The target was a cytochrome c domain-containing protein from Alphaproteobacteria.

Target sequence, possibly a single domain: MLAIAGSAQAQDCAPQAFAPCQACHALTPDAGTRPGPQLAGVVGRPVAGDPGFDYSPALRTARDRGDVWTRDRLDTFLSDPEAMYPGLWMGSPPIRDANLRSALLCVLERGR

Starting nanobody, numbered sequentially along the chain: EVQLVESGGGLVQAGGSLRLSCVASGIITDRNVYAWYRQPPGNERDWVATIFKDIIVYADSVKGRFTVSRDNAKNTLYLQMNSLEPEDTATYYCWDFRRGIWGQGTLVTVSS

Folding the sequences together gives this model.
């Protein structure tokens, strides 16, 4: 039984992993207008699912074919957004560290 | 290559004010997101404020005390910091979303 196991769990769901995303996204529905859509409950929701947000054409096409933000789709997206959706307007740099992506996905799934 | 250079940091007493500048070597546009972050000593980098087109958003901890502005003619972003508190002590960074780059940072120390 090691405290190190607790550290590994903190990396898997570390709220600080979301800090770079806060520039554009909120994890609450009432955070006001931001450059990107709020991400509360994004896991399990349709890609480009906020009718009030002006998504890039690549994401609107994904919506029209019925794509859903699964955990796996988000993981692939975070690893290389431009490769998954060429020409998207709000593509972040690729997150190639799998541990960082896991921590982000934990935050997105929990909402906090 | 495009670079961001922060300046204006220094030592200030609590209740004081500072104005930080971030000069970009490339063109600042309204189609990109720019942000201020800060890293307190021994802590992770925290989001402070975002500017995108006419959208300006602040972290709750600085709302009402800090003001972001942009001078596109000078390729400069500003952070006006008023009513400074010791908890505002940090290295302040500006961030260019599309390029994925940070400035070198400027240290702000607020003494009690």
């Amino acid at each position: 039984m090691l405290a190190i196991a607790g550290s590994a769990q903190a990396q898997d769901c570390a709220p600080q992993a979301f800090a770079p995303c806060q520039a554009c996204h909120a994890l609450t529905p009432d955070a006001g207008t931001r450059p990107g859509p709020q991400l509360a409950g994004v896991v399990g929701r349709p890609v480009a699912g906020d009718p009030g947000f002006d998504y890039s054409p690549a994401l609107r096409t994904a919506r029209d074919r019925g794509d859903v933000w699964t955990r796996d789709r988000l993981d692939t997206f975070l690893s290389d957004p431009e490769a998954m959706y060429p020409g998207l307007w709000m593509g972040s740099p690729p997150i190639r560290d799998a541990n960082l992506r896991s921590a982000l996905l934990c935050v997105l799934e929990r909402g906090r | 290559e495009v670079q961001l250079v922060e300046s204006g940091g220094g030592l200030v007493q609590a209740g004081g004010s500072l104005r930080l500048s971030c000069v970009a070597s490339g063109i600042i546009t309204d189609r990109n997101v720019y942000a201020w972050y800060r890293q307190p000593p021994g802590n992770e980098r925290d989001w402070v404020a975002t500017i995108f087109k006419d959208i300006i958003v602040y972290a709750d901890s600085v709302k009402g005390r800090f003001t972001v502005s942009r001078d596109n003619a000078k390729n400069t972003l500003y952070l006006q910091m008023n009513s400074l508190e010791p908890e505002d002590t940090a290295t302040y960074y500006c961030w260019d979303f599309r390029r994925g780059i940070w400035g070198q940072g400027t240290l702000v120390t607020v003494s009690s």

All structures and outcomes described here were computational predictions, not measurements.

The first round combined Val33Phe/Arg98Lys, in the binder's CDR1 and CDR3, and the complex was predicted to be less stable. Neither the starting design nor the variant could be placed reliably on the target, so no contact explained the difference. The starting design remained the current lead.

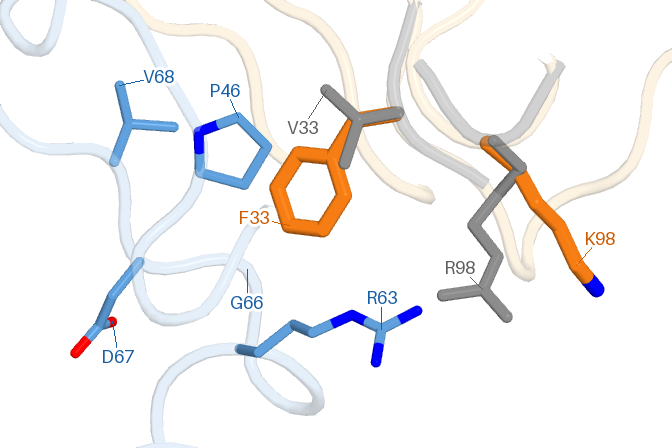
Val33Phe/Arg98Lys near target Pro46, Arg63 and Asp67, with the old binder laid onto the new pose (old side chains gray, new ones orange, target residues blue). Each close-up shows one of several predicted models, with close polar atoms joined by dashes; some don't hold up in repeat predictions, and the text doesn't count them.

Phe52Lys, in CDR2, gave a binder that was likely looser than the current lead in the model. A flexible, positively charged chain replaced an aromatic ring, but the binding position stayed uncertain.

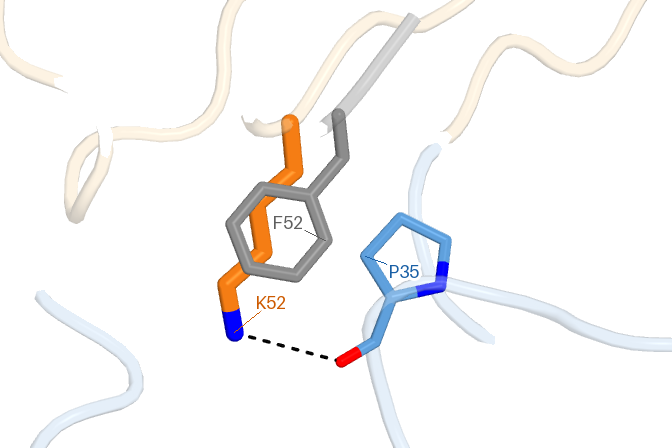
Phe52Lys beside target Pro35.

The Phe52Arg variant was also modelled as a weaker binder. Arginine offered the same charge as lysine with more hydrogen-bond donors, yet it found no dependable partner on the target.

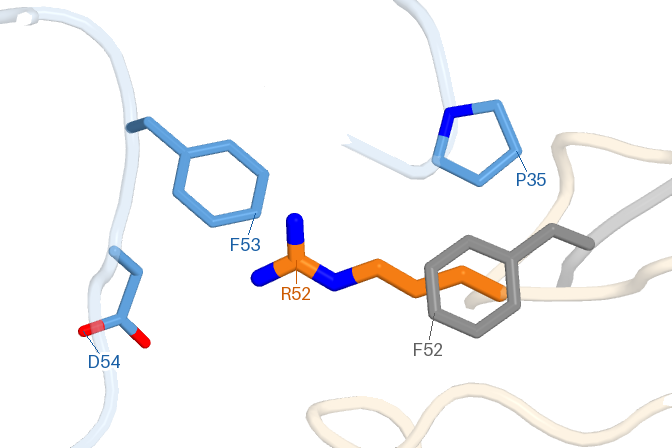
Phe52Arg near target Pro35, Phe53 and Asp54.

With Arg98Ala, the binder was predicted to associate less readily than the current lead. Cutting this CDR3 side chain back to a methyl group removed both charge and reach without settling the pose.

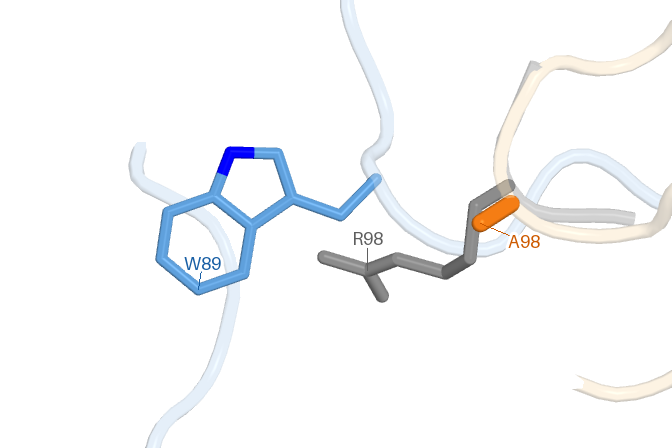
Arg98Ala near target Trp89, with the old binder laid onto the new pose.

Following Arg98Leu, the computed complex was less stable. Leucine restored some bulk in nonpolar form, but there was still no trustworthy interface against which to interpret it.

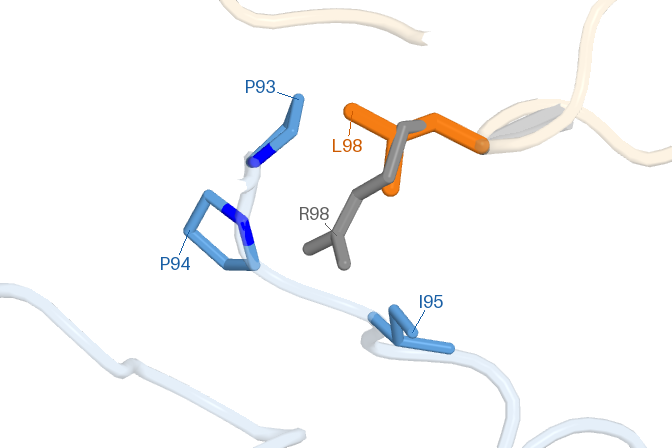
Arg98Leu near target Pro93, Pro94 and Ile95, with the old binder laid onto the new pose.

Ile55Val, in CDR2, left binding likely looser in the prediction. The substitution removed just one carbon, and with the docking unresolved, the reason for the decline was unclear.

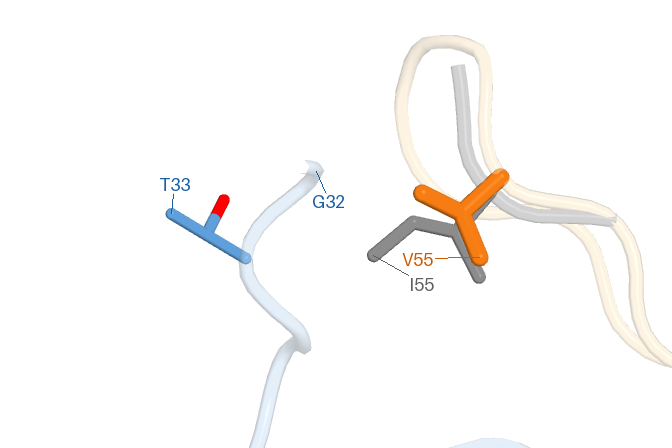
Ile55Val near target Gly32 and Thr33, with the old binder laid onto the new pose.

The Arg98Ile variant appeared to be a weaker binder when modelled. Like alanine and leucine, the branched isoleucine left the pose undefined, so no nonpolar replacement tried here had helped the starting design.

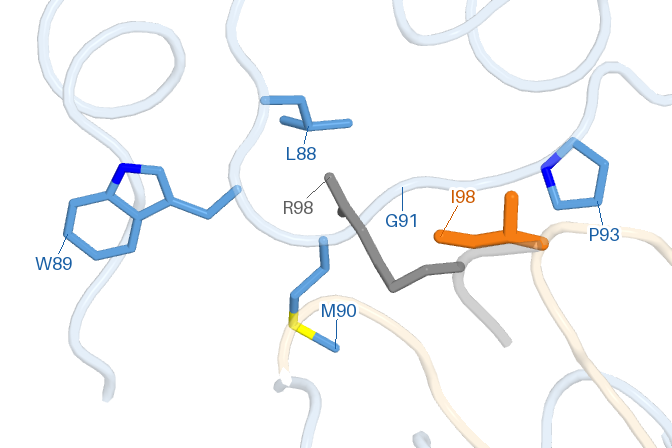
Arg98Ile near the target stretch from Leu88 to Pro93.

Ala35Ile, at the end of CDR1, was expected to make association less favorable. It put a bulky side chain where a small one had been, though the model was too uncertain to establish crowding as the cause.

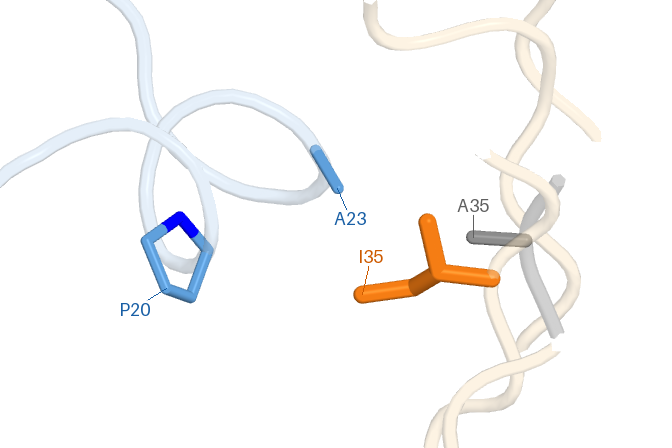
Ala35Ile near target Pro20 and Ala23.

Following Val33Phe alone, the predicted complex was again less stable. The aromatic ring was therefore unfavorable even without the accompanying lysine of the first round, and it established no reliable contacts. The starting design was still the current lead.

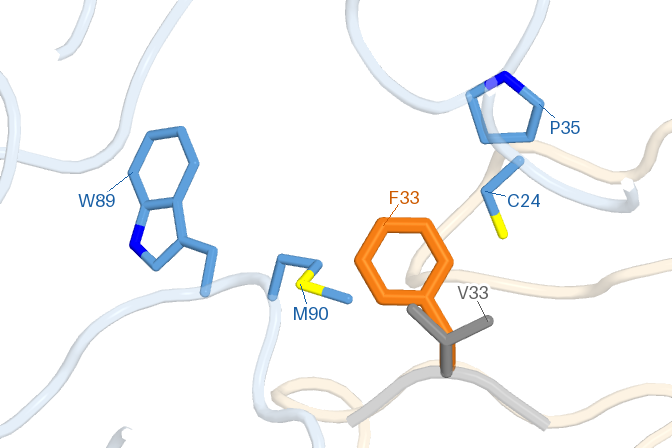
Val33Phe near target Cys24, Pro35, Trp89 and Met90, with the old binder laid onto the new pose.

Val57Trp, in CDR2, was predicted to bind more tightly than the current lead. A credible pose emerged, with the tryptophan lying against the target loop at Thr33, Arg34 and Pro35. A broad indole ring can cover a proline and the aliphatic parts of neighboring side chains far better than valine can, which probably gave the binder an anchor. This variant became the current lead.

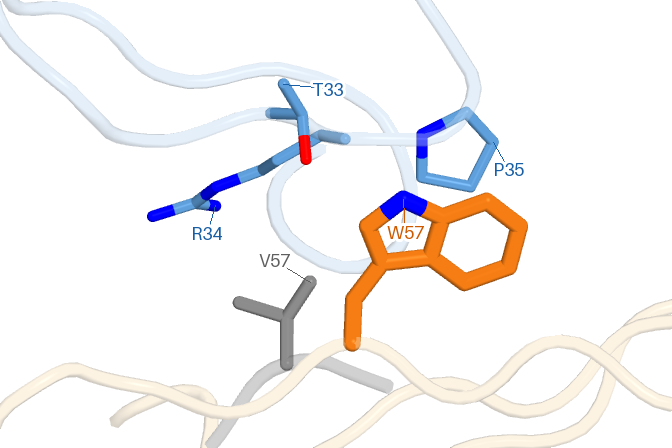
Val57Trp with target Thr33, Arg34 and Pro35.

The Val33Ile/Thr50Val variant was modelled as a much weaker binder, and the pose became unreliable again. In the current lead, binder Val33 had rested against target Met90, while Thr50 in CDR2 had contacted target Ala23 and hydrogen-bonded to its backbone. Valine resembles threonine in shape but lacks the hydroxyl, so it may have left that backbone group without a partner. The larger isoleucine could equally have disturbed the fit at Met90, and the two effects were not separated. Neither substitution was kept.

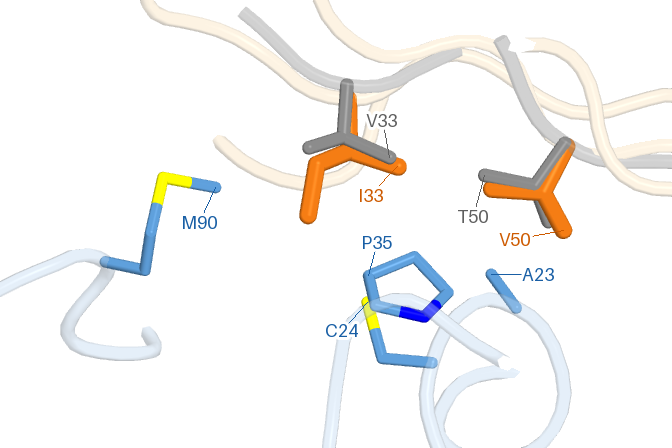
Val33Ile/Thr50Val near target Ala23, Cys24, Pro35 and Met90, with the variant laid onto the earlier design's pose.

With Trp95Phe, in CDR3, the binder was predicted to associate far less readily. Trp95 had sat against Pro20 in a target helix, and with the smaller ring the binder no longer docked convincingly. Reduced coverage of the proline may have mattered in this version of CDR3. The current lead was unchanged.

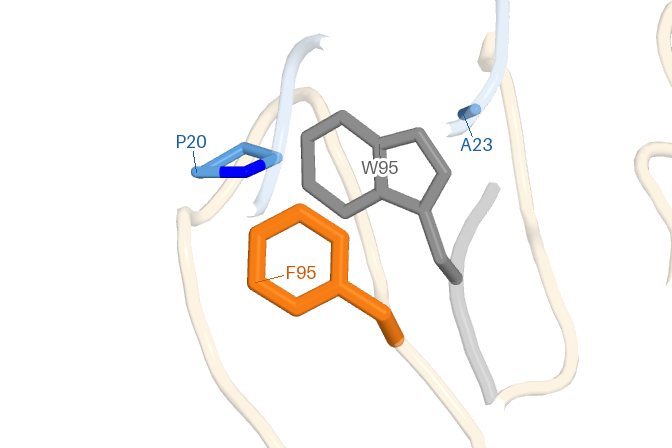
Trp95Phe near target Pro20 and Ala23.

Following Trp95Phe/Phe97Thr, the computed complex was more stable than that of the current lead. This time Phe95 held the contact with target Pro20. Binder Phe97 had leaned on target Met90, Gly91 and Ser92, whereas Thr97 only grazed Ala23, Gly91, Ser92 and Pro93. Framework Glu44 also lost its packing against target Gln16.

The contacts alone did not explain the gain. Since Trp95Phe had fared so poorly by itself, the threonine evidently changed how it was accommodated, perhaps by giving CDR3 room to settle. Phe97Thr was never tested alone, and the pair went forward together in the new current lead.

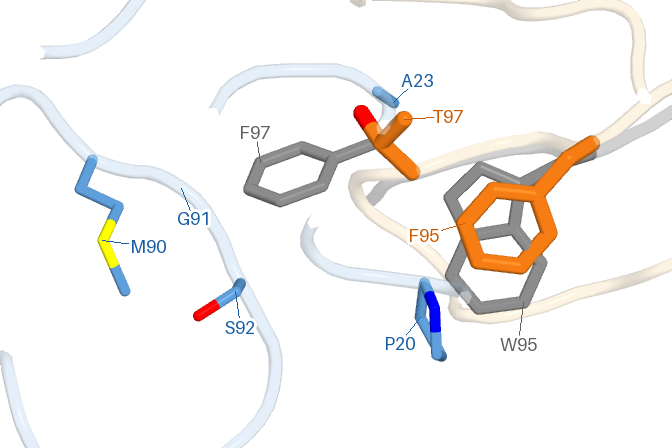
Trp95Phe/Phe97Thr with target Pro20, Ala23, Met90, Gly91 and Ser92.

Gly100Trp, also in CDR3, gave a likely tighter binder in the model. Glycine had merely brushed target Pro93, while tryptophan reached across Pro20, Pro93 and Ile95, bridging the helix and the neighboring loop. Framework Tyr37 gave up a hydrogen bond to the backbone of target Pro20, but covering this nonpolar patch apparently outweighed the loss. Trp100 joined the current lead.

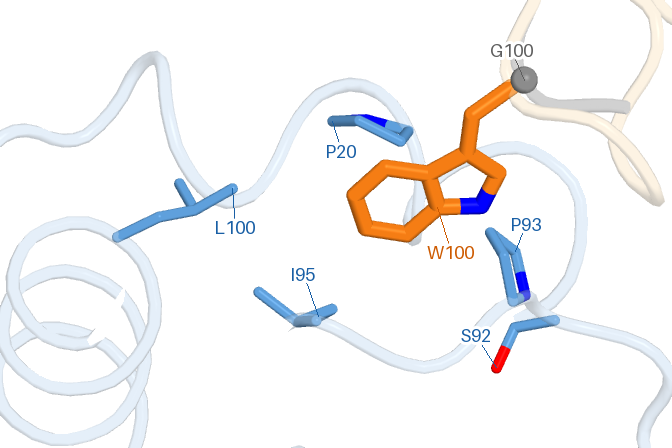
Gly100Trp with target Pro20, Ser92, Pro93, Ile95 and Leu100.

The Trp100Asp variant was predicted to be a weaker binder. Aspartate kept the contact with target Pro93 but lost Pro20 and Ile95, and the return of the hydrogen bond from binder Tyr37 to the Pro20 backbone did not compensate. Together with the glycine result, this suggested that the patch rewarded a large hydrophobic surface, which a short, charged side chain could not supply. Trp100 was retained.

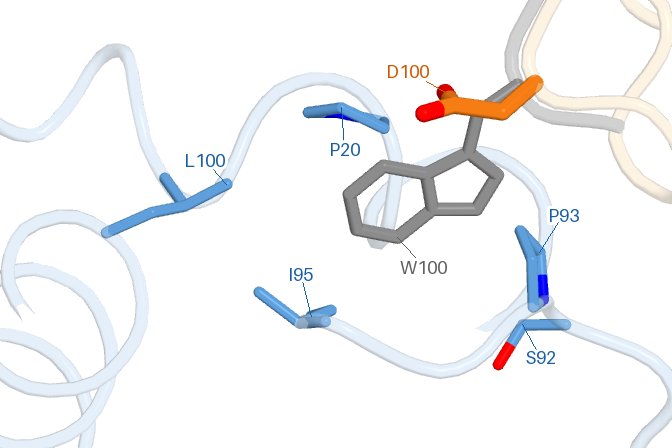
Trp100Asp with target Pro20, Ser92, Pro93, Ile95 and Leu100.

With Arg98Tyr, the binder was expected to associate about as readily as the current lead. Arginine had skimmed target Gly91, Ser92 and Pro93, while tyrosine made firmer contact with Gly91 alone. Such different side chains performing alike suggested that this position contributed little in this pose. Arg98 stayed.

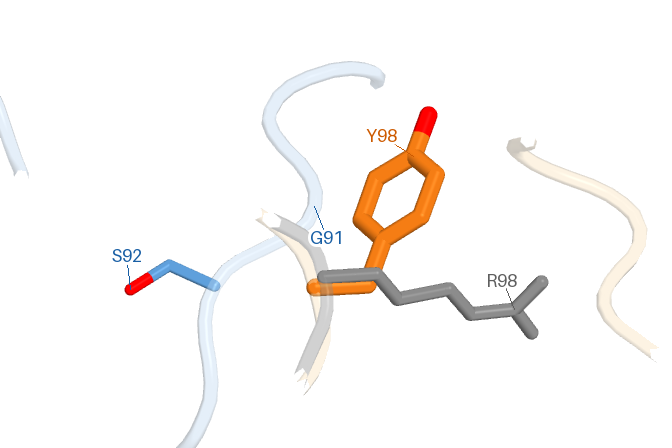
Arg98Tyr with target Gly91 and Ser92.

Following Phe52Lys, now made in the current lead, the modelled complex was more stable. Neither phenylalanine nor lysine made persistent contact with the target, so direct interactions did not account for the result. An indirect effect on CDR2 shape or overall charge was possible. The substitution had been unfavorable in the starting design, so its value depended on the surrounding sequence. Here it was kept.

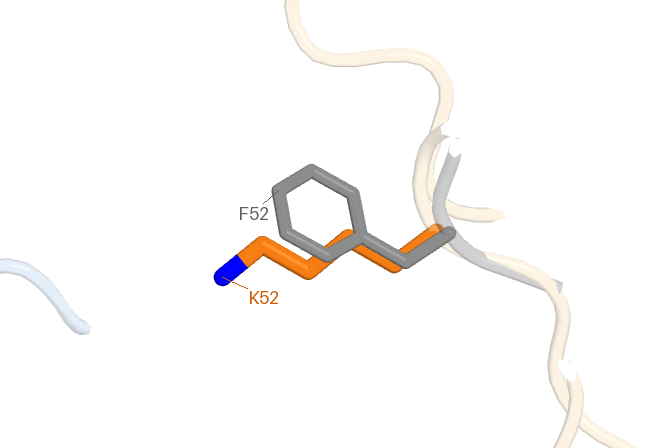
Phe52Lys, with no target residue close enough to be drawn.

The best design overall carried Phe52Lys/Val57Trp/Trp95Phe/Phe97Thr/Gly100Trp. It was predicted to bind far better than the starting design, although confidence in its interface was only moderate.

Final sequence: EVQLVESGGGLVQAGGSLRLSCVASGIITDRNVYAWYRQPPGNERDWVATIKKDIIWYADSVKGRFTVSRDNAKNTLYLQMNSLEPEDTATYYCFDTRRWIWGQGTLVTVSS

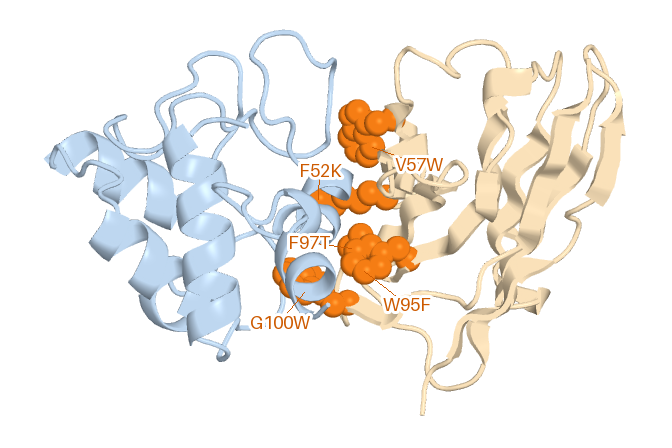
The whole final complex, with the target in pale blue, the binder in pale orange and side chains that differ from the start as orange spheres.

Taken together, the predictions favored large aromatic side chains over the target's proline-containing surfaces. Binder Trp57 covered the Thr33, Arg34 and Pro35 loop, Trp100 spanned Pro20, Pro93 and Ile95, and Phe95 added to the coverage of Pro20, provided it was accompanied by the small Thr97.

They also favored a binder that combined packing with hydrogen bonds along the target's helical surface from Gln16 to Ala23. In the final model, the hydroxyl-bearing Tyr37 bonded to the backbone of target Ala19 and Ala23, and Thr50 to that of Ala23. Binder Glu44 was back against target Gln16, with a hydrogen bond. Trp47 bonded through its own backbone to target Gln22 and lay against Gln22, Ala23 and Arg34. None of these binder residues was varied alone, so the case for preserving them rested mainly on their modelled contacts.

The predictions argued against glycine or aspartate at binder position 100, valine at 57, Trp95Phe while Phe97 remained, and the Val33Ile/Thr50Val pair. Position 98 accepted arginine or tyrosine about equally, and lysine at 52 was favored only in the later background. Comparisons made before the binder had a defined pose were an uncertain guide to what this target preferred.